Designing an antibody against an AbrB/MazE/SpoVT family protein

The target is an AbrB/MazE/SpoVT family DNA-binding domain-containing protein from Nitrososphaerota.

Target sequence: MPKAVSVTKKIGKTFKQYGRVTIPQKMLKHSKRREVTVVLEDMRYVFEADKYGRIYLPPEIRQRVEDMQVIEVATSDGNVLVKFKRF

Starting antibody Fv, with heavy and light chains each numbered sequentially: VH: EVQLVQSGAEVKKPGESLRISCKGSGYTFTDDDIEWVRQMPGKGLEWMGDIEPEGSATTYSPSFQGHVTISADKSISTAYLQWSSLKASDTAMYYCARGDPGSGGAFAYWGQGTLVTVSS VL: DIVMTQTPLSLPVTPGEPASISCKSSQSMSNSNGKFYRLTWYLQKPGQSPQLLIYWSSYLASGVPDRFSGSGSGTDFTLKISRVEAEDVGVYYCQNNGVDYHTFGQGTKLEIK

Co-folded model of the target and the binder:
Amino acid sequence: MPKAVSVTKKIGKTFKQYGRVTIPQKMLKHSKRREVTVVLEDMRYVFEADKYGRIYLPPEIRQRVEDMQVIEVATSDGNVLVKFKRF
Amino acid sequence: EVQLVQSGAEVKKPGESLRISCKGSGYTFTDDDIEWVRQMPGKGLEWMGDIEPEGSATTYSPSFQGHVTISADKSISTAYLQWSSLKASDTAMYYCARGDPGSGGAFAYWGQGTLVTVSS
Amino acid sequence: DIVMTQTPLSLPVTPGEPASISCKSSQSMSNSNGKFYRLTWYLQKPGQSPQLLIYWSSYLASGVPDRFSGSGSGTDFTLKISRVEAEDVGVYYCQNNGVDYHTFGQGTKLEIK
């Protein structure tokens, strides 16, 4: 079995309106500061999830991913990564 | 449109209990936290705490922990701020607010305030 | 936990002149990449509820005139009004919108002299 865990979800109205990504608590379990890395083609941006596992992306990032369809949330060795993909 | 409507002004005596309310409309109530803010007469804004309405999880400012109770009834889209025993120092304007999720949790929507007066 | 300190506490201004308000946090407010700060500015006009002016340290809320601007990084943030108008009177608050706690500064009263 792979050590990494991955979840995908379709980008919907909640993300487009609020920029919210909710990280499953199990994926945040061992992360100090509840850190989540948003990976874009040119940069990595680190956000802190709240106690409910939510991160909120600023307008600049939301615009960069406006044409994407899927959010992938993955963990590896205690790091949480968020990526955006097309189908 | 998003609206937060608070219960009316209260005049109370020290030692009495009180619960004031904040009813949200124009959005899905469980989408975001409800924040409570105190403003003492002639003073600044003080964040008191908040509630996540779906699971009723609360966070309190250290200054207010143990002094007030925050709760919600999601079936009627309403949050509450409650005292078990009021003091004269509780005389203040109390606001509820809701964060605009796209603003990084900034309080974009505010209730009209509930004036609480506690005097002998 | 975080203390937000505003200066000045009182700011008398002549209409048409610029105004600048400082907000300093007791701890760094940056994400690890140092770009996106959860720092908010509000105006409370006399007798009114507070209203949002600026979020993410530098983004204007809907309907806010472009004579308002926000800037800063790390622990030091500034609200500027390029030309003060009479309707700008009131008390300005900065706020740290941390992930769990939301702490206001003491407020800066802007008044026409």

All structures and binding effects described here are computed predictions rather than measurements.

With the starting design as the baseline, what does heavy Arg98→Met/Gly102→Trp do, given that the arginine grazes target Tyr18 and the glycine backbone hydrogen-bonds to target Arg62?

Result: The pair is predicted to destabilize the complex and is dropped. No reliable structure emerges, so crowding by tryptophan is only a guess.

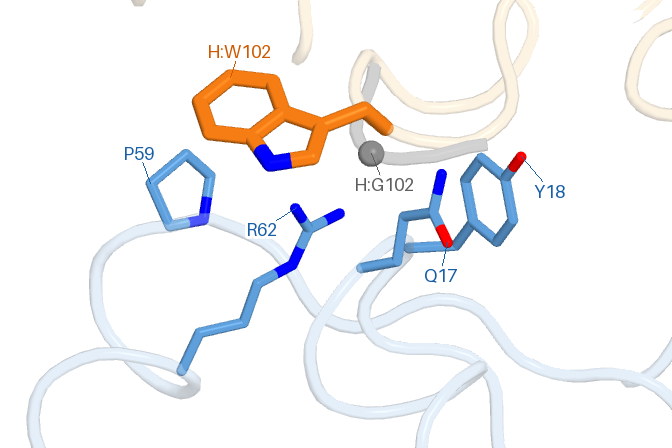
Heavy Gly102→Trp, with the old residue gray, the new one orange, and target Gln17, Tyr18, Pro59 and Arg62 blue. Dashes in these pictures mark polar contacts in a single prediction; the text counts only contacts that most of the models share.

Light Phe36 nestles among target Tyr45, Phe47, Pro58, Glu60 and Ile61, while light Val99 meets target Glu48 and Asp50. How does light Phe36→Met/Val99→Thr fare?

Result: The baseline stays, since these edits are predicted to destabilize the complex. Their contacts are uncertain, though this largely hydrophobic patch may prefer a ring to flexible methionine.

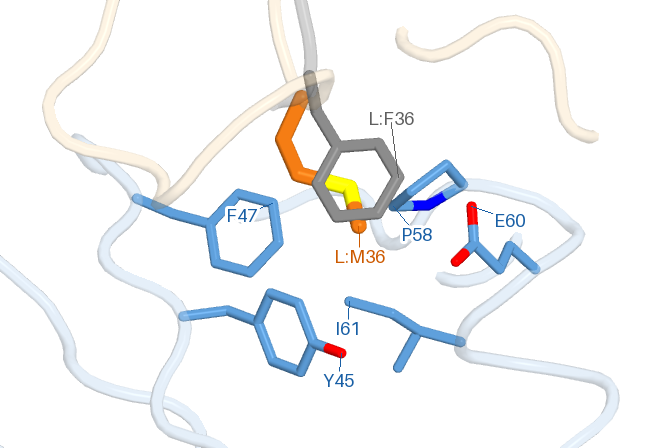
Light Phe36→Met among target Tyr45, Phe47, Pro58, Glu60 and Ile61.

What about heavy Asp33→Val with light Lys35→Asn/Trp56→Val? The aspartate and lysine form salt bridges with target Arg54 and Glu60 respectively, and the tryptophan rests on target Pro58.

Result: This combination is predicted to destabilize the complex greatly and is discarded. It cannot be placed reliably, but removing both charges and a broad ring plausibly contributes.

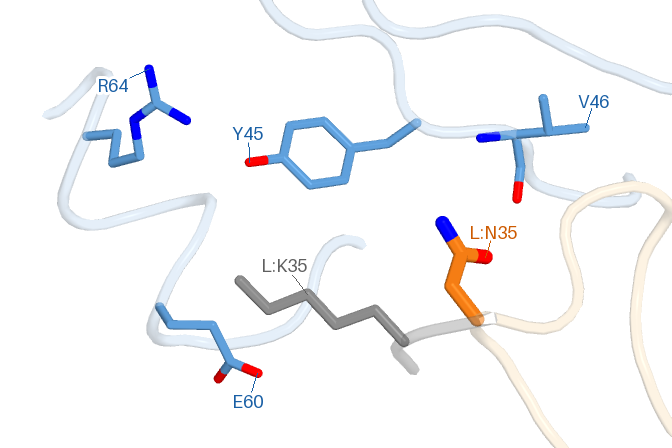
Light Lys35→Asn with target Tyr45, Val46, Glu60 and Arg64.

Light Asn31 skims target Val46 and Phe47, light Phe36 occupies the patch around target Pro58, and light Val99 meets target Glu48 and Asp50. What follows from light Asn31→Tyr/Phe36→Tyr/Val99→Pro?

Result: The set is predicted to stabilize the complex and becomes the baseline. Light Tyr31 lies against target Phe47 and hydrogen-bonds to the backbone of target Tyr56. Light Tyr36 keeps much of the old packing and hydrogen-bonds to target Glu60, which loses its salt bridge to light Lys35. Proline keeps valine's partners. Rings with polar tips probably suit this mixed surface, although no edit is isolated.

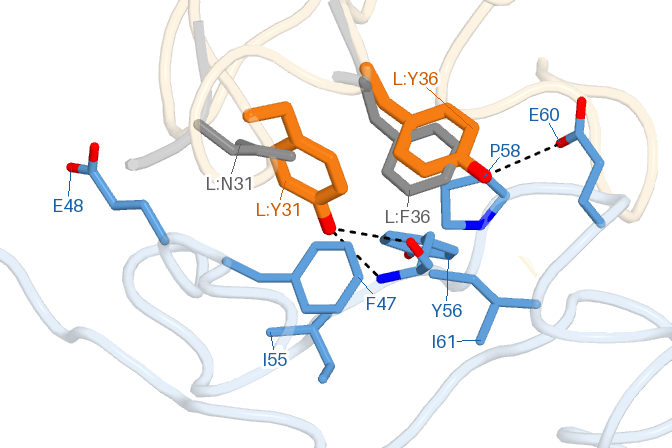
Light Asn31→Tyr/Phe36→Tyr with target Phe47, Glu48, Ile55, Tyr56, Pro58, Glu60 and Ile61.

How does heavy Ala57→Pro with light Tyr36→Gly/Asp100→Gly compare? The alanine touches target Tyr52, the tyrosine engages target Tyr45, Pro58, Glu60 and Ile61, and the aspartate pairs with target Arg34 while hydrogen-bonding to the target's Lys51 backbone.

Result: Predicted to destabilize the complex severely, these edits are left behind. There is no dependable model, but glycines cannot supply the ring or the charge, a likely cost.

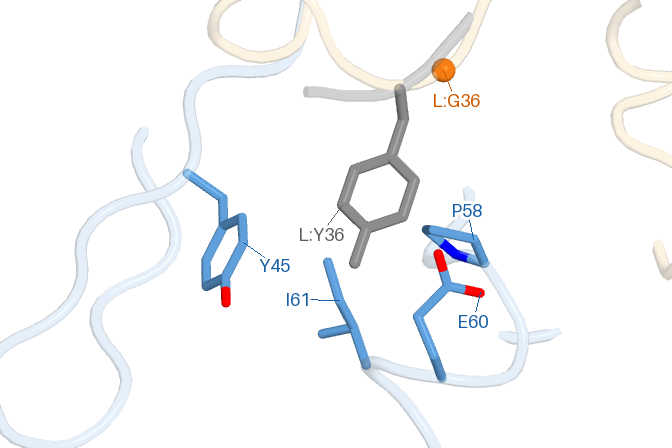
Light Tyr36→Gly beside target Tyr45, Pro58, Glu60 and Ile61.

Heavy Thr59 hydrogen-bonds to target Lys51 and Tyr52. Light Tyr36 and Tyr59 both hydrogen-bond to target Glu60, and the latter also covers target Pro59. What happens with heavy Thr59→Lys and light Tyr36→Phe/Tyr59→Ala?

Result: The trial is predicted to destabilize the complex, so the baseline holds. The new lysine only brushes target Lys51, phenylalanine packs without a hydrogen bond, and alanine makes no lasting contact. Losing the hydroxyl groups may be responsible.

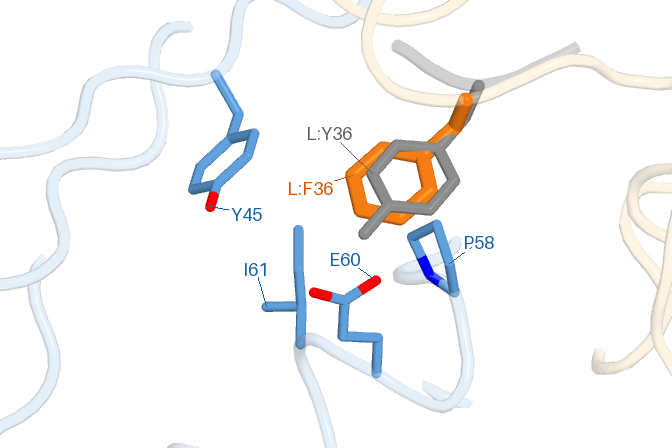
Light Tyr36→Phe among target Tyr45, Pro58, Glu60 and Ile61.

What should we expect from light Lys35→Arg/Pro99→Ile, where the lysine lies along target Met43 and Tyr45 and the proline against target Glu48 and Asp50?

Result: These edits are predicted to destabilize the complex sharply and are not kept. The larger side chains may fit poorly, but no trustworthy structure shows why.

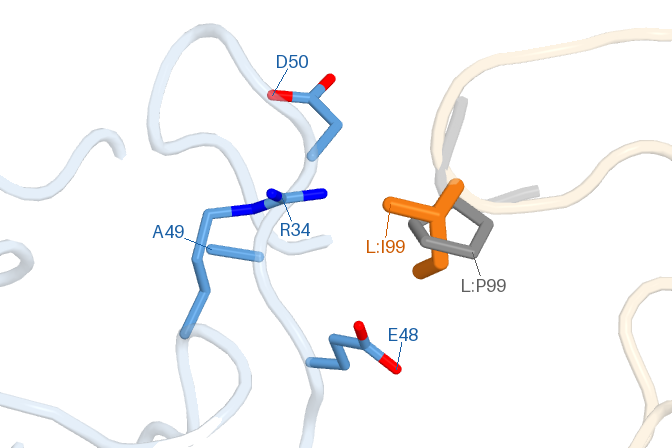
Light Pro99→Ile near target Arg34, Glu48, Ala49 and Asp50.

Heavy Ala57 leans on target Tyr52. What does removing its methyl group, through heavy Ala57→Gly, do?

Result: This edit alone is predicted to stabilize the complex and joins the baseline. The backbones of heavy Gly57 and Thr58 now hydrogen-bond to target Tyr52, and heavy Arg98 gains a hydrogen bond to target Tyr18. Glycine probably lets its loop settle into a better bonding geometry.

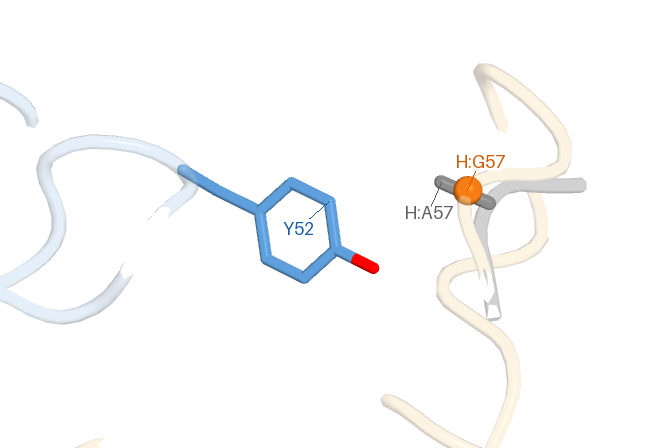
Heavy Ala57→Gly next to target Tyr52.

Light Ser32 sits against target Phe47. How does light Ser32→Phe turn out?

Result: It is predicted to destabilize the complex strongly and is rejected. The ring reaches target Tyr45, Phe47 and Ile61, yet the heavy chain's contacts rearrange. Heavy Thr58 loses its backbone bonds to target Lys51 and Tyr52, while heavy Asp50 and Thr59 gain bonds to that tyrosine. The added bulk may shift how the whole antibody sits.

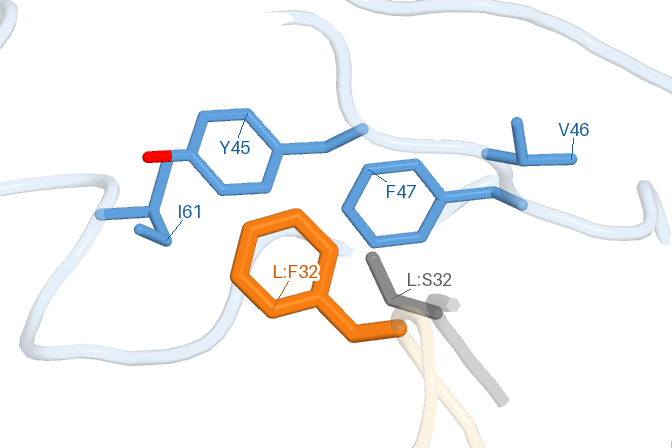
Light Ser32→Phe with target Tyr45, Val46, Phe47 and Ile61.

What about heavy Thr58→Ala with light Pro99→Val? The threonine's backbone bonds to target Lys51 and Tyr52, and the proline contacts target Glu48 and Asp50.

Result: The baseline stands, as the pair is predicted to destabilize the complex greatly. Valine adds contact with target Ala49, but alanine keeps only the bond to target Lys51, and heavy Arg98 loses its bond to target Tyr18. Either original residue may help by shaping its loop.

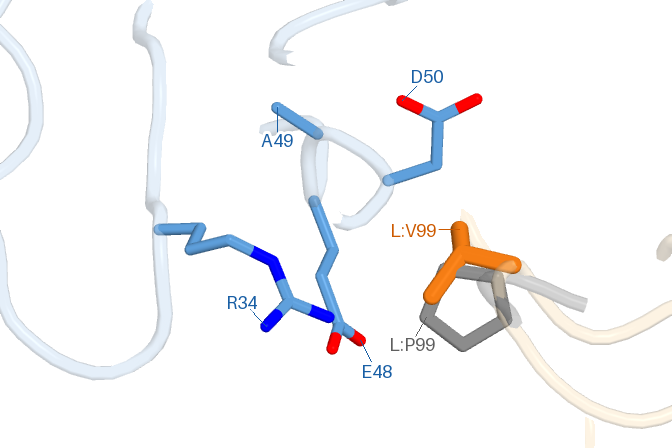
Light Pro99→Val beside target Arg34, Glu48, Ala49 and Asp50.

Heavy Asp31 touches and hydrogen-bonds to target Tyr18, and its backbone bonds to target Arg20. What comes of heavy Asp31→Glu?

Result: The edit is predicted to leave stability about unchanged and is not adopted. Glutamate makes the same contacts, suggesting that either length of acid fits.

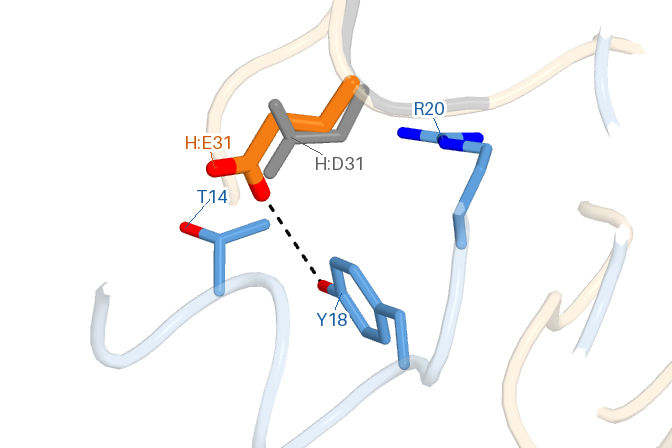
Heavy Asp31→Glu with target Thr14, Tyr18 and Arg20.

How does light Lys35→Ile/Tyr36→His fare, when both original residues contact target Tyr45 and the tyrosine also reaches target Pro58 and Ile61?

Result: The pair is predicted to destabilize the complex severely and is set aside. Isoleucine finds no steady partner, histidine retains only target Pro58, and light Trp56 loses target Pro59. The smaller, more polar ring probably covers this patch poorly, though isoleucine may share the blame.

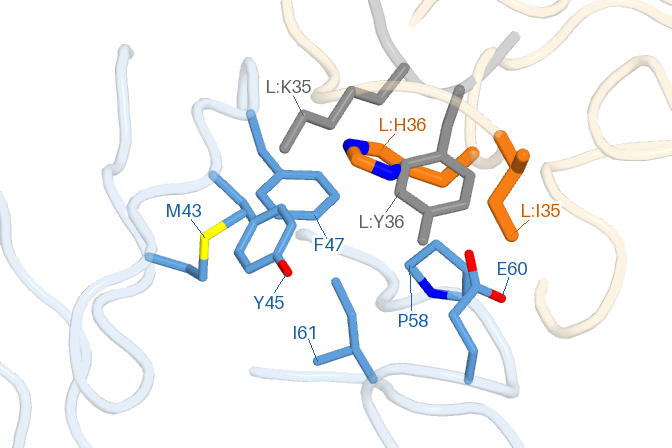
Light Lys35→Ile/Tyr36→His with target Met43, Tyr45, Phe47, Pro58, Glu60 and Ile61.

Light Tyr31 engages target Phe47 and Tyr56, light Tyr36 meets target Tyr45, Pro58 and Ile61, and light Trp56 spans target Pro58 and Pro59. What does light Tyr31→Met/Tyr36→Lys/Trp56→Thr do?

Result: It is predicted to destabilize the complex strongly, and the baseline remains. The binding geometry is unresolved, but losing rings that lie well against prolines and other aromatics is a plausible cause.

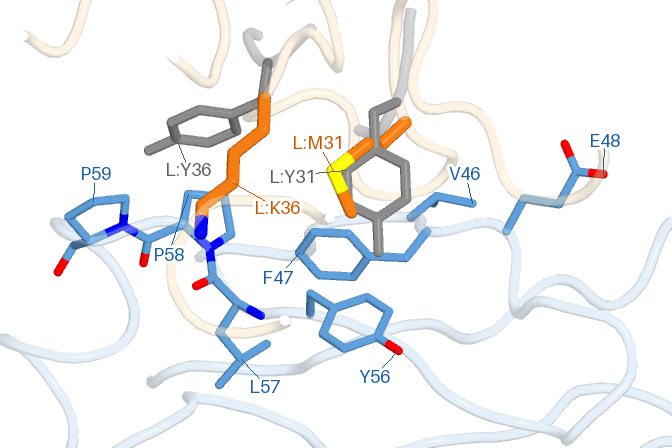
Light Tyr31→Met/Tyr36→Lys, overlaid on the baseline's pose, with target Val46, Phe47, Glu48, Tyr56, Leu57, Pro58 and Pro59.

Heavy Asp32 forms a salt bridge with target Arg20, and heavy Glu52 rests against target Tyr52. What happens with heavy Asp32→Phe/Glu52→Phe?

Result: Together they are predicted to stabilize the complex and enter the baseline. Heavy Phe32 meets target Tyr18, heavy Phe52 lies against target Tyr52 and Arg54, and heavy Pro101 picks up target Arg20. Packing against flat tyrosine and arginine groups apparently outweighs losing the salt bridge and heavy Arg98's bond to target Tyr18, though each ring's share is unknown.

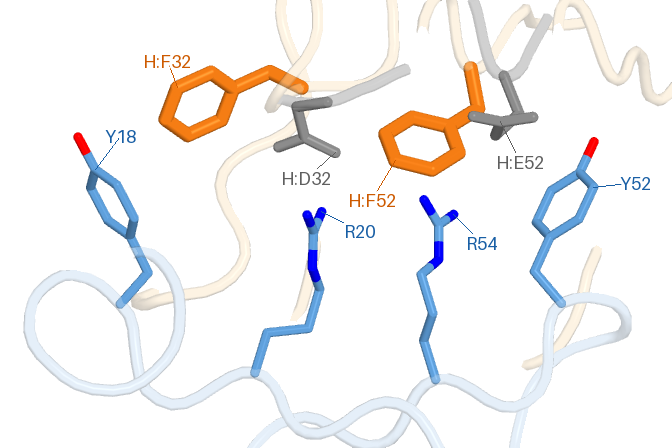
Heavy Asp32→Phe/Glu52→Phe among target Tyr18, Arg20, Tyr52 and Arg54.

What follows from heavy Gly55→Asn/Gly105→Arg, where the first glycine has no consistent partner and the second grazes target Tyr56?

Result: Predicted stability is about the same, so the baseline is retained. Asparagine brushes target Tyr52, while arginine lies against target Tyr56 but close to positively charged target Arg54. Repulsion may cancel the added packing.

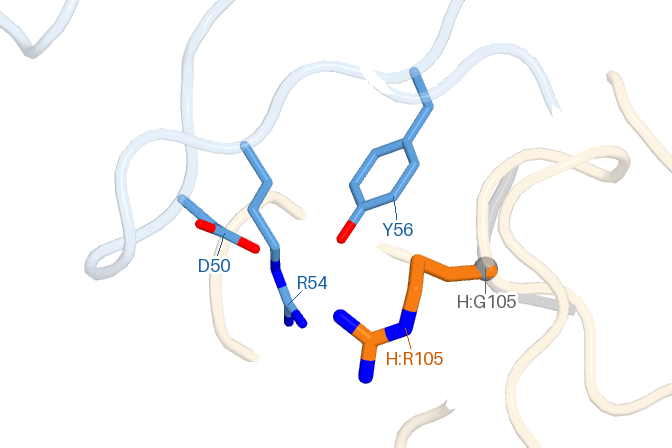
Heavy Gly105→Arg near target Asp50, Arg54 and Tyr56.

The best design carries heavy Asp32→Phe/Glu52→Phe/Ala57→Gly and light Asn31→Tyr/Phe36→Tyr/Val99→Pro. These edits are predicted to stabilize the complex greatly relative to the start, with moderate confidence in the modelled interface.

Final sequence: VH: EVQLVQSGAEVKKPGESLRISCKGSGYTFTDFDIEWVRQMPGKGLEWMGDIFPEGSGTTYSPSFQGHVTISADKSISTAYLQWSSLKASDTAMYYCARGDPGSGGAFAYWGQGTLVTVSS VL: DIVMTQTPLSLPVTPGEPASISCKSSQSMSYSNGKYYRLTWYLQKPGQSPQLLIYWSSYLASGVPDRFSGSGSGTDFTLKISRVEAEDVGVYYCQNNGPDYHTFGQGTKLEIK

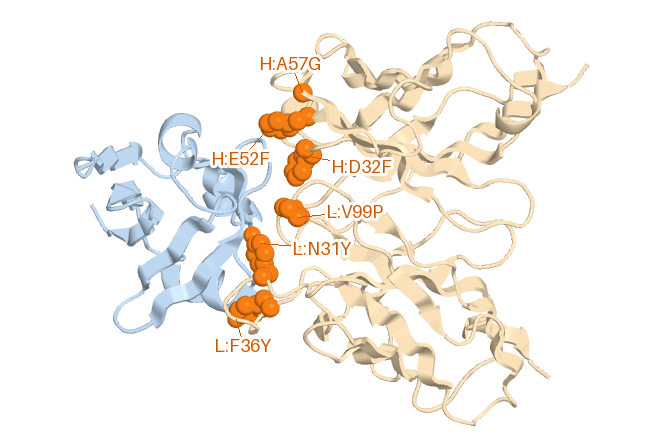
The whole final complex, with the target pale blue, the binder pale orange and side chains that differ from the start as orange spheres.

What, then, does this target want? The predictions favor aromatic side chains on both antibody chains. Light Tyr31, Tyr36 and Trp56 cover the surface around target Phe47, Pro58 and Ile61, with the tyrosines also hydrogen-bonding to the target's Tyr56 backbone and Glu60. Heavy Phe32 and Phe52 meet target Tyr18 and Tyr52. Glycine at heavy 57 favors backbone bonds to target Tyr52, and the preferred design keeps heavy Thr58 and Thr59, light Lys35 and Pro99, and acids at heavy 33 and light 100 opposite target Arg54 and Arg34.

The predictions discourage a bulky ring at light 32 and stripping away the light chain's aromatics, and they show no gain from bringing positive charge near target Arg54. Most of these preferences come from grouped edits, so the clearest are those tested alone: glycine over alanine at heavy 57, serine over phenylalanine at light 32, and either acid at heavy 31.